# Fitting a minibinder to L-2-amino-thiazoline-4-carboxylic acid hydrolase

This site on L-2-amino-thiazoline-4-carboxylic acid hydrolase poses a problem of mixed chemistry. Its helices display aromatic and aliphatic side chains, which tend to avoid water, beside glutamates, which are costly to remove from it. An 86-residue helical minibinder has to accommodate both. All structures and binding outcomes here are computed, not measured.

Target sequence: MRTEVLEGGMISCTEFIWAYNELFKFLHGRHGKEAVQELWKGISEEFLGNLDELVREKGIDGMREYWTHTLTEEGADYVMTVKEDAFYIDMHRCPSVALISEGPSSKYPHYCEHCAWLYPPLLEKSGFEAHMHIIDPERGECRLSVYRRCPRAGS

Starting binder sequence: NRYAAMVAAALRQMVRIWTGGDEEIVERVFRYLNERSLQVLYRRLNRYFERVAEETGSPMPPGEEAEEAILELLLDFSEELKRANQ

Predicted starting complex, target first:
Amino acid sequence: MRTEVLEGGMISCTEFIWAYNELFKFLHGRHGKEAVQELWKGISEEFLGNLDELVREKGIDGMREYWTHTLTEEGADYVMTVKEDAFYIDMHRCPSVALISEGPSSKYPHYCEHCAWLYPPLLEKSGFEAHMHIIDPERGECRLSVYRRCPRAGS
Amino acid sequence: NRYAAMVAAALRQMVRIWTGGDEEIVERVFRYLNERSLQVLYRRLNRYFERVAEETGSPMPPGEEAEEAILELLLDFSEELKRANQ
Repeated sequence: MRTEVLEGGMISCTEFIWAYNELFKFLHGRHGKEAVQELWKGISEEFLGNLDELVREKGIDGMREYWTHTLTEEGADYVMTVKEDAFYIDMHRCPSVALISEGPSSKYPHYCEHCAWLYPPLLEKSGFEAHMHIIDPERGECRLSVYRRCPRAGS
Repeated sequence: NRYAAMVAAALRQMVRIWTGGDEEIVERVFRYLNERSLQVLYRRLNRYFERVAEETGSPMPPGEEAEEAILELLLDFSEELKRANQ
């Protein structure tokens, strides 16, 4: 069993996702939901440099490039809509929620909220208004909506 | 691997919270970590979570006891990496 897990290192992303979920539950139980929110702010500030760069350089096309790559690699069930002044992702089955639900431990009830803390602050710094709408956190269903604050002529 | 970066960032912030913002301890925990060693660390963390769930019948470890165990694991691992680099 241990040897098979170690040799099967093909699911190392899964193990990271499971650990991520456990850290949220642990922190909430010890220090409350506000501490988890502070954690999410810190992750947003440290983690998202690739997205930040693409959005600063390419705006909405940068968002398309970033999330097409990551969501396709992760096998997400999603629909992306790209417009001149708006960008949407309709997530029908979040791949990390799916992996957690199939795992050995329960999902942190507020797991989907971390996306609302990760992405909107970064996008807002680049001149967009962004909203993460959690539709069904147990299925991993949500919608990201992004609007350009100052529409650009002939971008 | 973006999840590796997310877990590393989460661990760093948790150490900050646990130590009241002691940046020396934070730096010491993460000084010798790289992508390969982070993979080893995450597997040890997941084994710890798995063991606790088995022993308690609960998906959530005891708060203070688990916090101390995870911090000890991080510091011990950092020392292990330091010795390996000498």

At the start, binder helix 1 lies along target F16, Y20, L23, I43 and F47. Helix 3 meets target E15, F16 and E22, while a loop and helix 4 sit near target F26. Mutations are always in the binder, and each mutant is built on and compared with the best design so far.

## Helix 3 and the neighboring helix 1

Y42, in binder helix 3, rests against target F16. Is Y42A likely to reinforce the interaction?

Yes, and the predicted gain is large. Alanine still touches target F16, while binder N46 now reaches target W18 and A19, and binder F49 reaches target L23. Removing the bulky ring probably lets helix 3 settle closer. Y42A is carried forward.

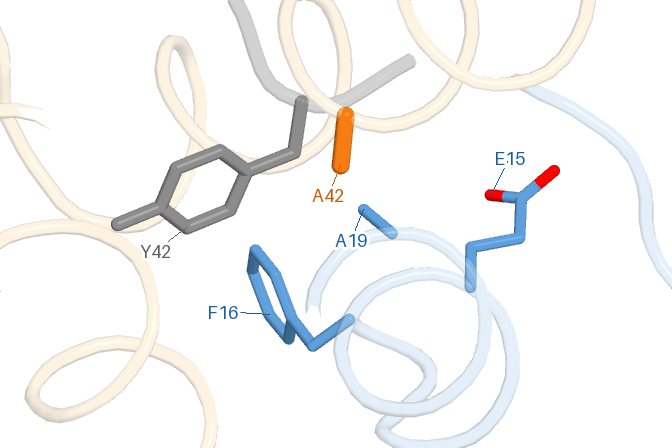
Y42A beside target E15, F16 and A19, with the old side chain in gray, the new one in orange and target residues in blue. The close-ups each come from a single predicted structure, whose polar contacts are dashed; the text follows the consensus of the predictions, so the two can differ.

In binder helix 1, A4 touches target F16 and W18 lies against target F26. Do A4L and W18N together compromise binding?

Yes, predicted binding is compromised, and the pair is dropped. The leucine stays on target F16, but the asparagine only grazes target H31. Binder I17 also picks up that histidine, while binder R2 and A10 lose their packing against target T70 and I43, respectively. The helix may sit differently, but neither mutation can be blamed alone.

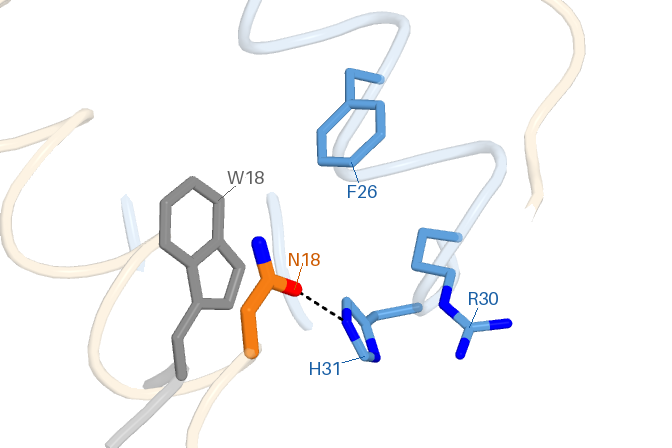
W18N with target F26, R30 and H31.

In binder helix 3, R43 forms a salt bridge with target E15, and F49 contacts target E22, L23 and F26. Would a mutant with R43P and F49W bind less well than the best design so far?

Yes, it is expected to bind far less well, and is set aside. It cannot be placed reliably on the target, so its contacts are unknown. Proline removes the positive charge and may distort the helix, and tryptophan may be too large. Either or both could be responsible.

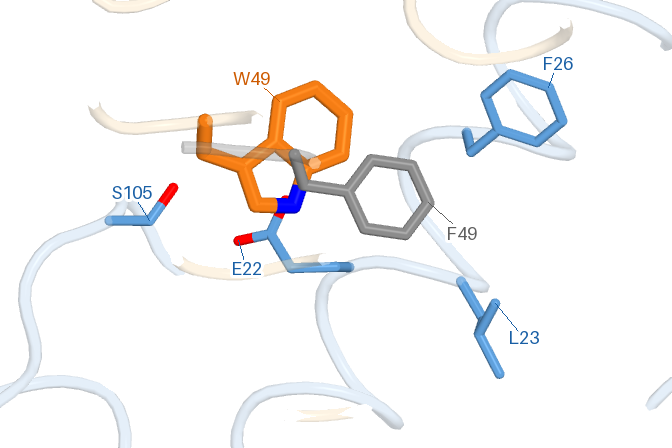
F49W, with the mutant laid onto the earlier design's pose, near target E22, L23, F26 and S105.

R12, in binder helix 1, makes a salt bridge with target E46. What is the effect of R12P?

Neutral, by prediction. Proline makes no lasting contact with the target, and binder M14 loses touch with target F26. The salt bridge apparently adds little, as is common for charge pairs exposed to water. The contacts do not explain why this helix tolerates proline, and R12 stays.

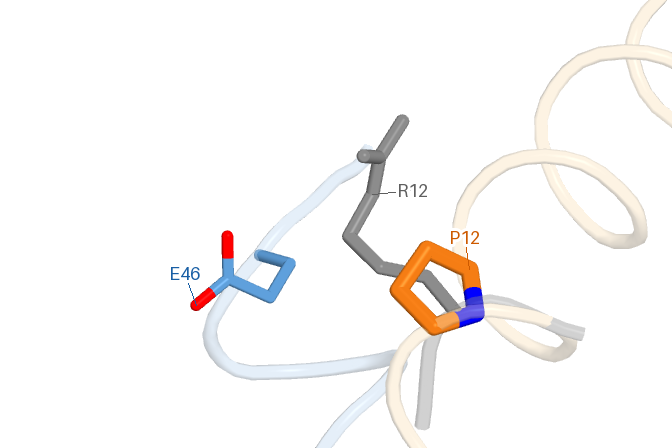
R12P next to target E46.

N46, in binder helix 3, sits against target W18 and A19 and hydrogen-bonds to the backbone of target E15 and A19. Is N46Y likely to reinforce the interaction?

No, the modelled interaction is undermined. Tyrosine reaches target W18, E22 and P104 but gives up the backbone hydrogen bonds. A short amide seems to suit this close approach between helices better than a long ring does, and N46 is retained.

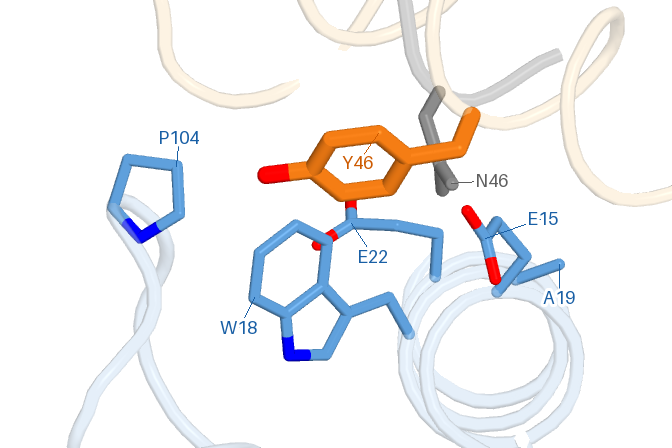
N46Y among target E15, W18, A19, E22 and P104.

Binder Q13, in helix 1, touches target L39 and G42, while binder F49 meets target E22, L23 and F26. Do Q13N and F49I compromise binding?

Yes, computed binding weakens, and neither is kept. The asparagine holds on to target G42 and hydrogen-bonds to E46 but loses L39. The isoleucine keeps only target E22. A new salt bridge joins binder E64 to target R30. Lost hydrophobic contact plausibly outweighs the polar gains, though each mutation's share is unknown.

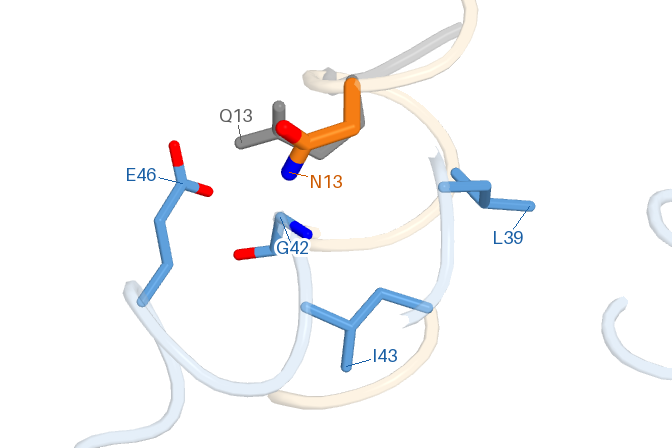
Q13N with target L39, G42, I43 and E46.

## The tip and face of helix 1

Binder R2 lies against target F47 and T70, forms a salt bridge with E74 and hydrogen-bonds to Y119. Would the R2E mutant bind less well than the best design so far?

No, it is predicted to bind about as well. Glutamate trades those partners for packing and a hydrogen bond with target Y66. The tip of the helix may have enough freedom for either charge to find a partner. R2E is not adopted.

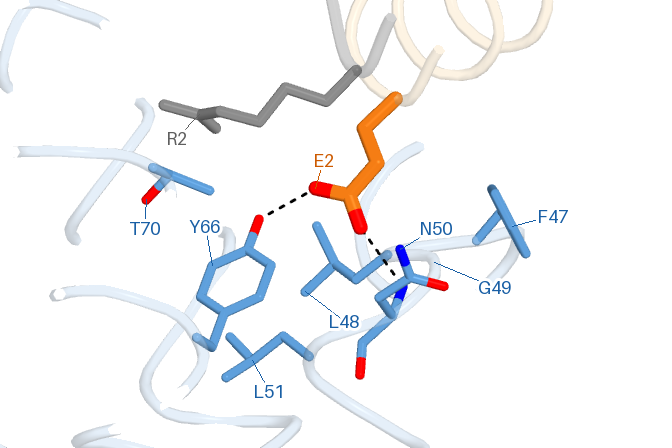
R2E near target F47, Y66 and T70.

Binder M14 lies on target L23, F26 and L27, farther along the helix from R2 and its bridge to target E74. What is the effect of combining R2E with M14F?

Negative, in the prediction, so the pair is dropped. The glutamate touches target F47 and hydrogen-bonds to Y66, and the phenylalanine keeps methionine's partners. Since R2E alone changes little, M14F is the likelier cause. The contacts do not show why, but a rigid ring may fit less comfortably than a flexible chain.

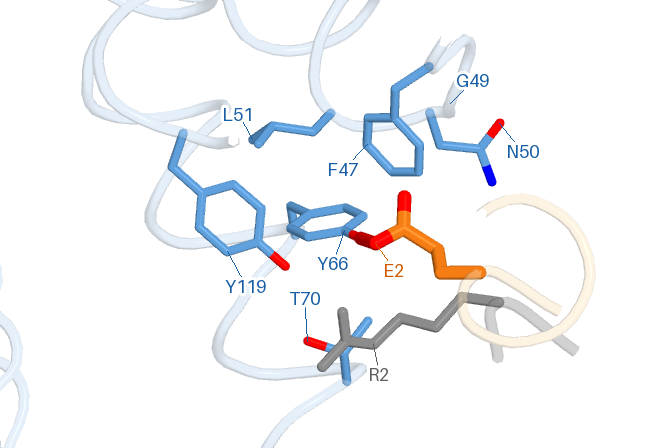
R2E, in the mutant that also carries M14F, near target F47, Y66, T70 and Y119.

V7, in binder helix 1, touches target F16 and Y20. Is V7F likely to reinforce the interaction?

Yes, the modelled interaction is reinforced. Phenylalanine keeps target F16 and exchanges Y20 for A19 and L23. Elsewhere, binder R2 adds packing against target E74, and binder M14 leaves target F26. The larger side chain probably covers this nonpolar stretch of target helix more fully. V7F joins Y42A in the best design so far.

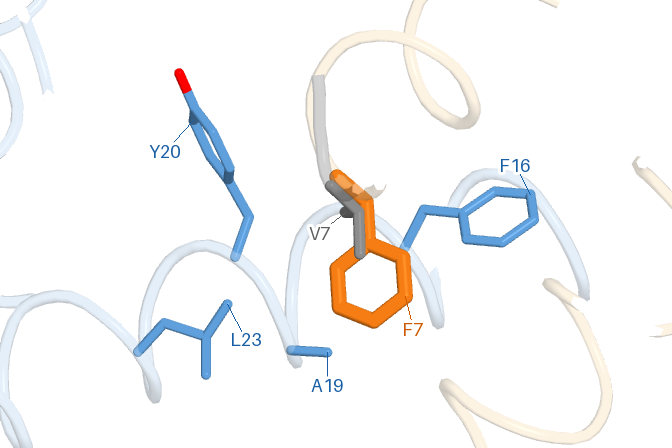
V7F against target F16, A19, Y20 and L23.

## Helix 4 and the loop before it

I70, in binder helix 4, leans on target F26. Does I70F compromise binding?

No, predicted binding is intact, at about the same level. The ring touches both target L23 and F26. Binder R2 gains a hydrogen bond to target Y66, and binder I17 and E67 gain packing against target E38 and H31, respectively. Added contacts need not mean a better design, and isoleucine may already do enough here. I70 stays.

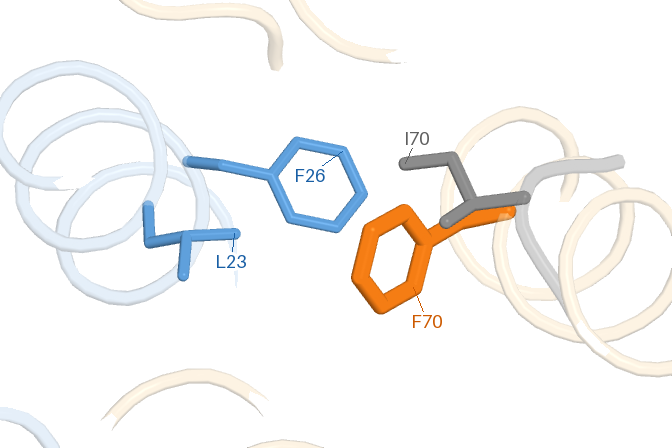
I70F beside target L23 and F26.

Binder G63, in the loop, only brushes target R30, and binder I70 still rests on target F26. Would a mutant with G63S and I70F bind less well?

No, it is expected to bind about as well. Serine remains at the fringe of target R30, and phenylalanine again spans target L23 and F26. The result resembles I70F alone, suggesting that serine does little in this setting. This mutant is not carried forward.

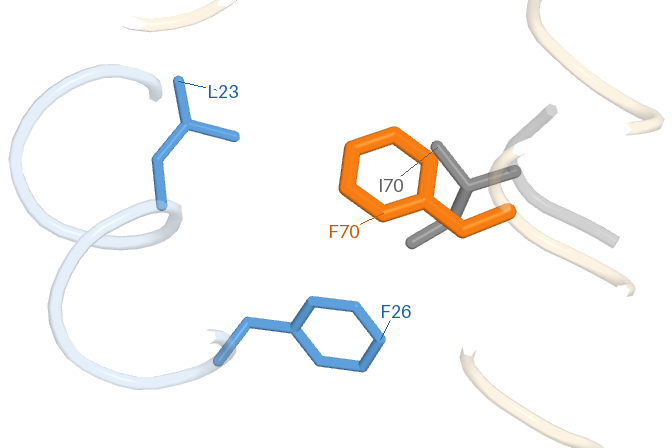
I70F, in the mutant that also carries G63S, beside target L23 and F26.

## Along the length of helix 1

L11, midway along binder helix 1, meets target L23. What is the effect of L11Q?

Negative, and the predicted loss is large. No dependable bound arrangement emerges, so there are no new contacts to read. Glutamine is close to leucine in size, which suggests that the trouble is a polar amide in a hydrophobic spot, disturbing the interface or the binder's own fold. L11 is retained.

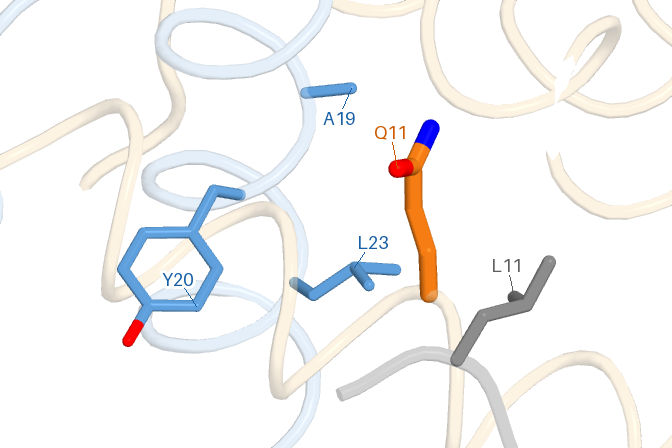
L11Q, with the mutant laid onto the earlier design's pose, near target A19, Y20 and L23.

Binder R2 touches target F47 and T70, pairs with E74 and hydrogen-bonds to Y119. Is R2S likely to reinforce the interaction?

No, the computed interaction is left much as it is. Serine hydrogen-bonds to target E74, while binder Y3 loses its own bond to that glutamate. Binder R16 gains a salt bridge with target E46, and binder I17 leaves target L27. As with R2E, the polar contacts here appear interchangeable. R2 stays.

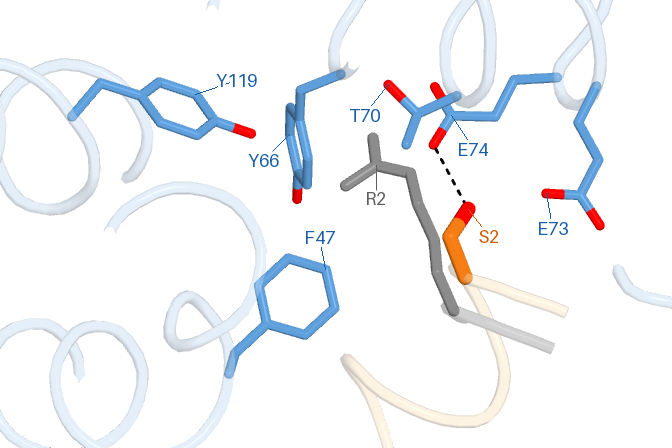
R2S with target F47, Y66, T70, E73, E74 and Y119.

Binder W18 lies against target F26, and binder G63 skims target R30. Do W18L and G63S together compromise binding?

They do not; they are predicted to strengthen it, and both are carried forward. The leucine has only faint contact with target L27 and H31, as does the serine with target F26 and R30. Binder I17 gains target E38 and binder P62 gains target G29, while binder M14 loses target L27.

G63S makes little difference alongside I70F, which hints at W18L, but that mutation is never tested alone. Such light contacts do not explain the gain. Perhaps a smaller side chain that is still nonpolar helps the helix end and the loop settle.

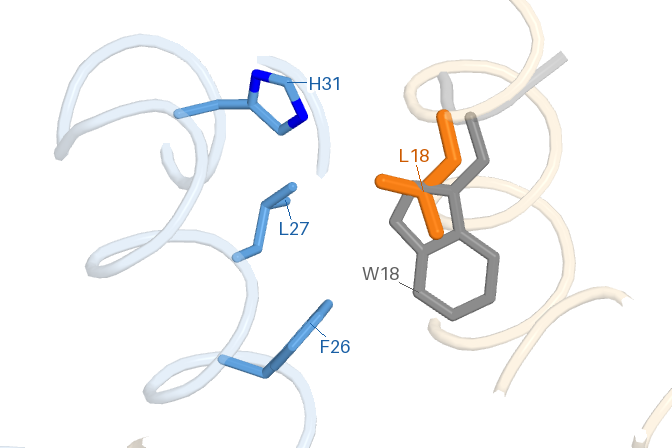
W18L near target F26, L27 and H31.

A10, in binder helix 1, sits against target Y20 and I43. Would the A10W mutant bind less well than the best design so far?

Yes, less well by prediction, so A10 stays. Tryptophan keeps both partners and adds target F24, L39 and H114, but binder L11 loses target L23. Binder R2 swaps its hydrogen bond with target Y119 for a salt bridge with E73, and binder Y3 exchanges target L99 for F16. The big ring probably wedges the helix out of position.

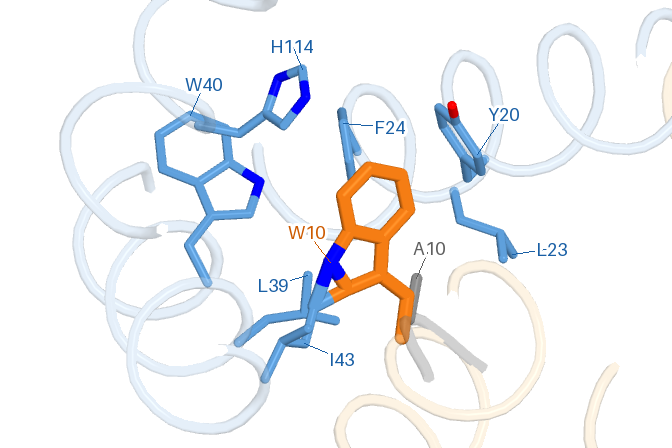
A10W among target Y20, L23, F24, L39, I43 and H114.

## The whole interface

The best design overall carries V7F, W18L, Y42A and G63S. It is predicted to bind far better than the start, and its interface is modelled with confidence.

Final binder sequence: NRYAAMFAAALRQMVRILTGGDEEIVERVFRYLNERSLQVLARRLNRYFERVAEETGSPMPPSEEAEEAILELLLDFSEELKRANQ

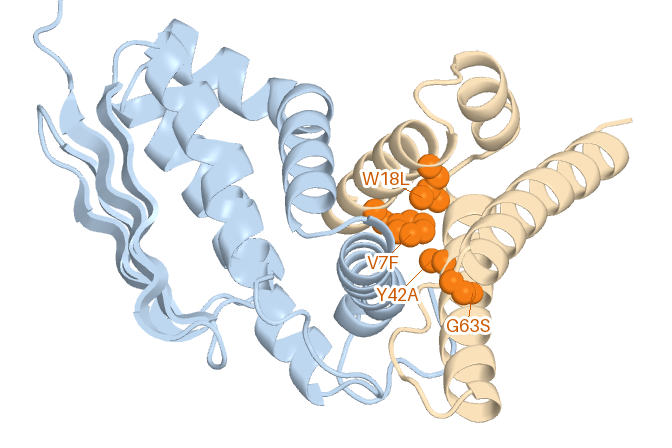
The final complex, with the target in pale blue, the binder in pale orange and the side chains that differ from the start as orange spheres.

What does this target want from a binder?

The predictions favor a hydrophobic face on helix 1, sized to fit target F16, A19, Y20 and L23. On the binder, that means an aromatic ring at 7, a small residue at 10, leucine at 11 and probably flexible methionine at 14. In helix 3, they favor alanine at 42 and asparagine at 46, whose amide bonds to the target backbone. Leucine at 18 and serine at 63 are favored as a pair. Binder Q13, R43 and F49 seem worth keeping, although the evidence comes only from double mutants.

Binder positions 2, 12 and 70 tolerate the replacements tried, with no clear predicted gain. The predictions argue against bulky rings at 10, 42 and 46, a polar side chain at 11, and the pairs A4L with W18N, R43P with F49W, and Q13N with F49I.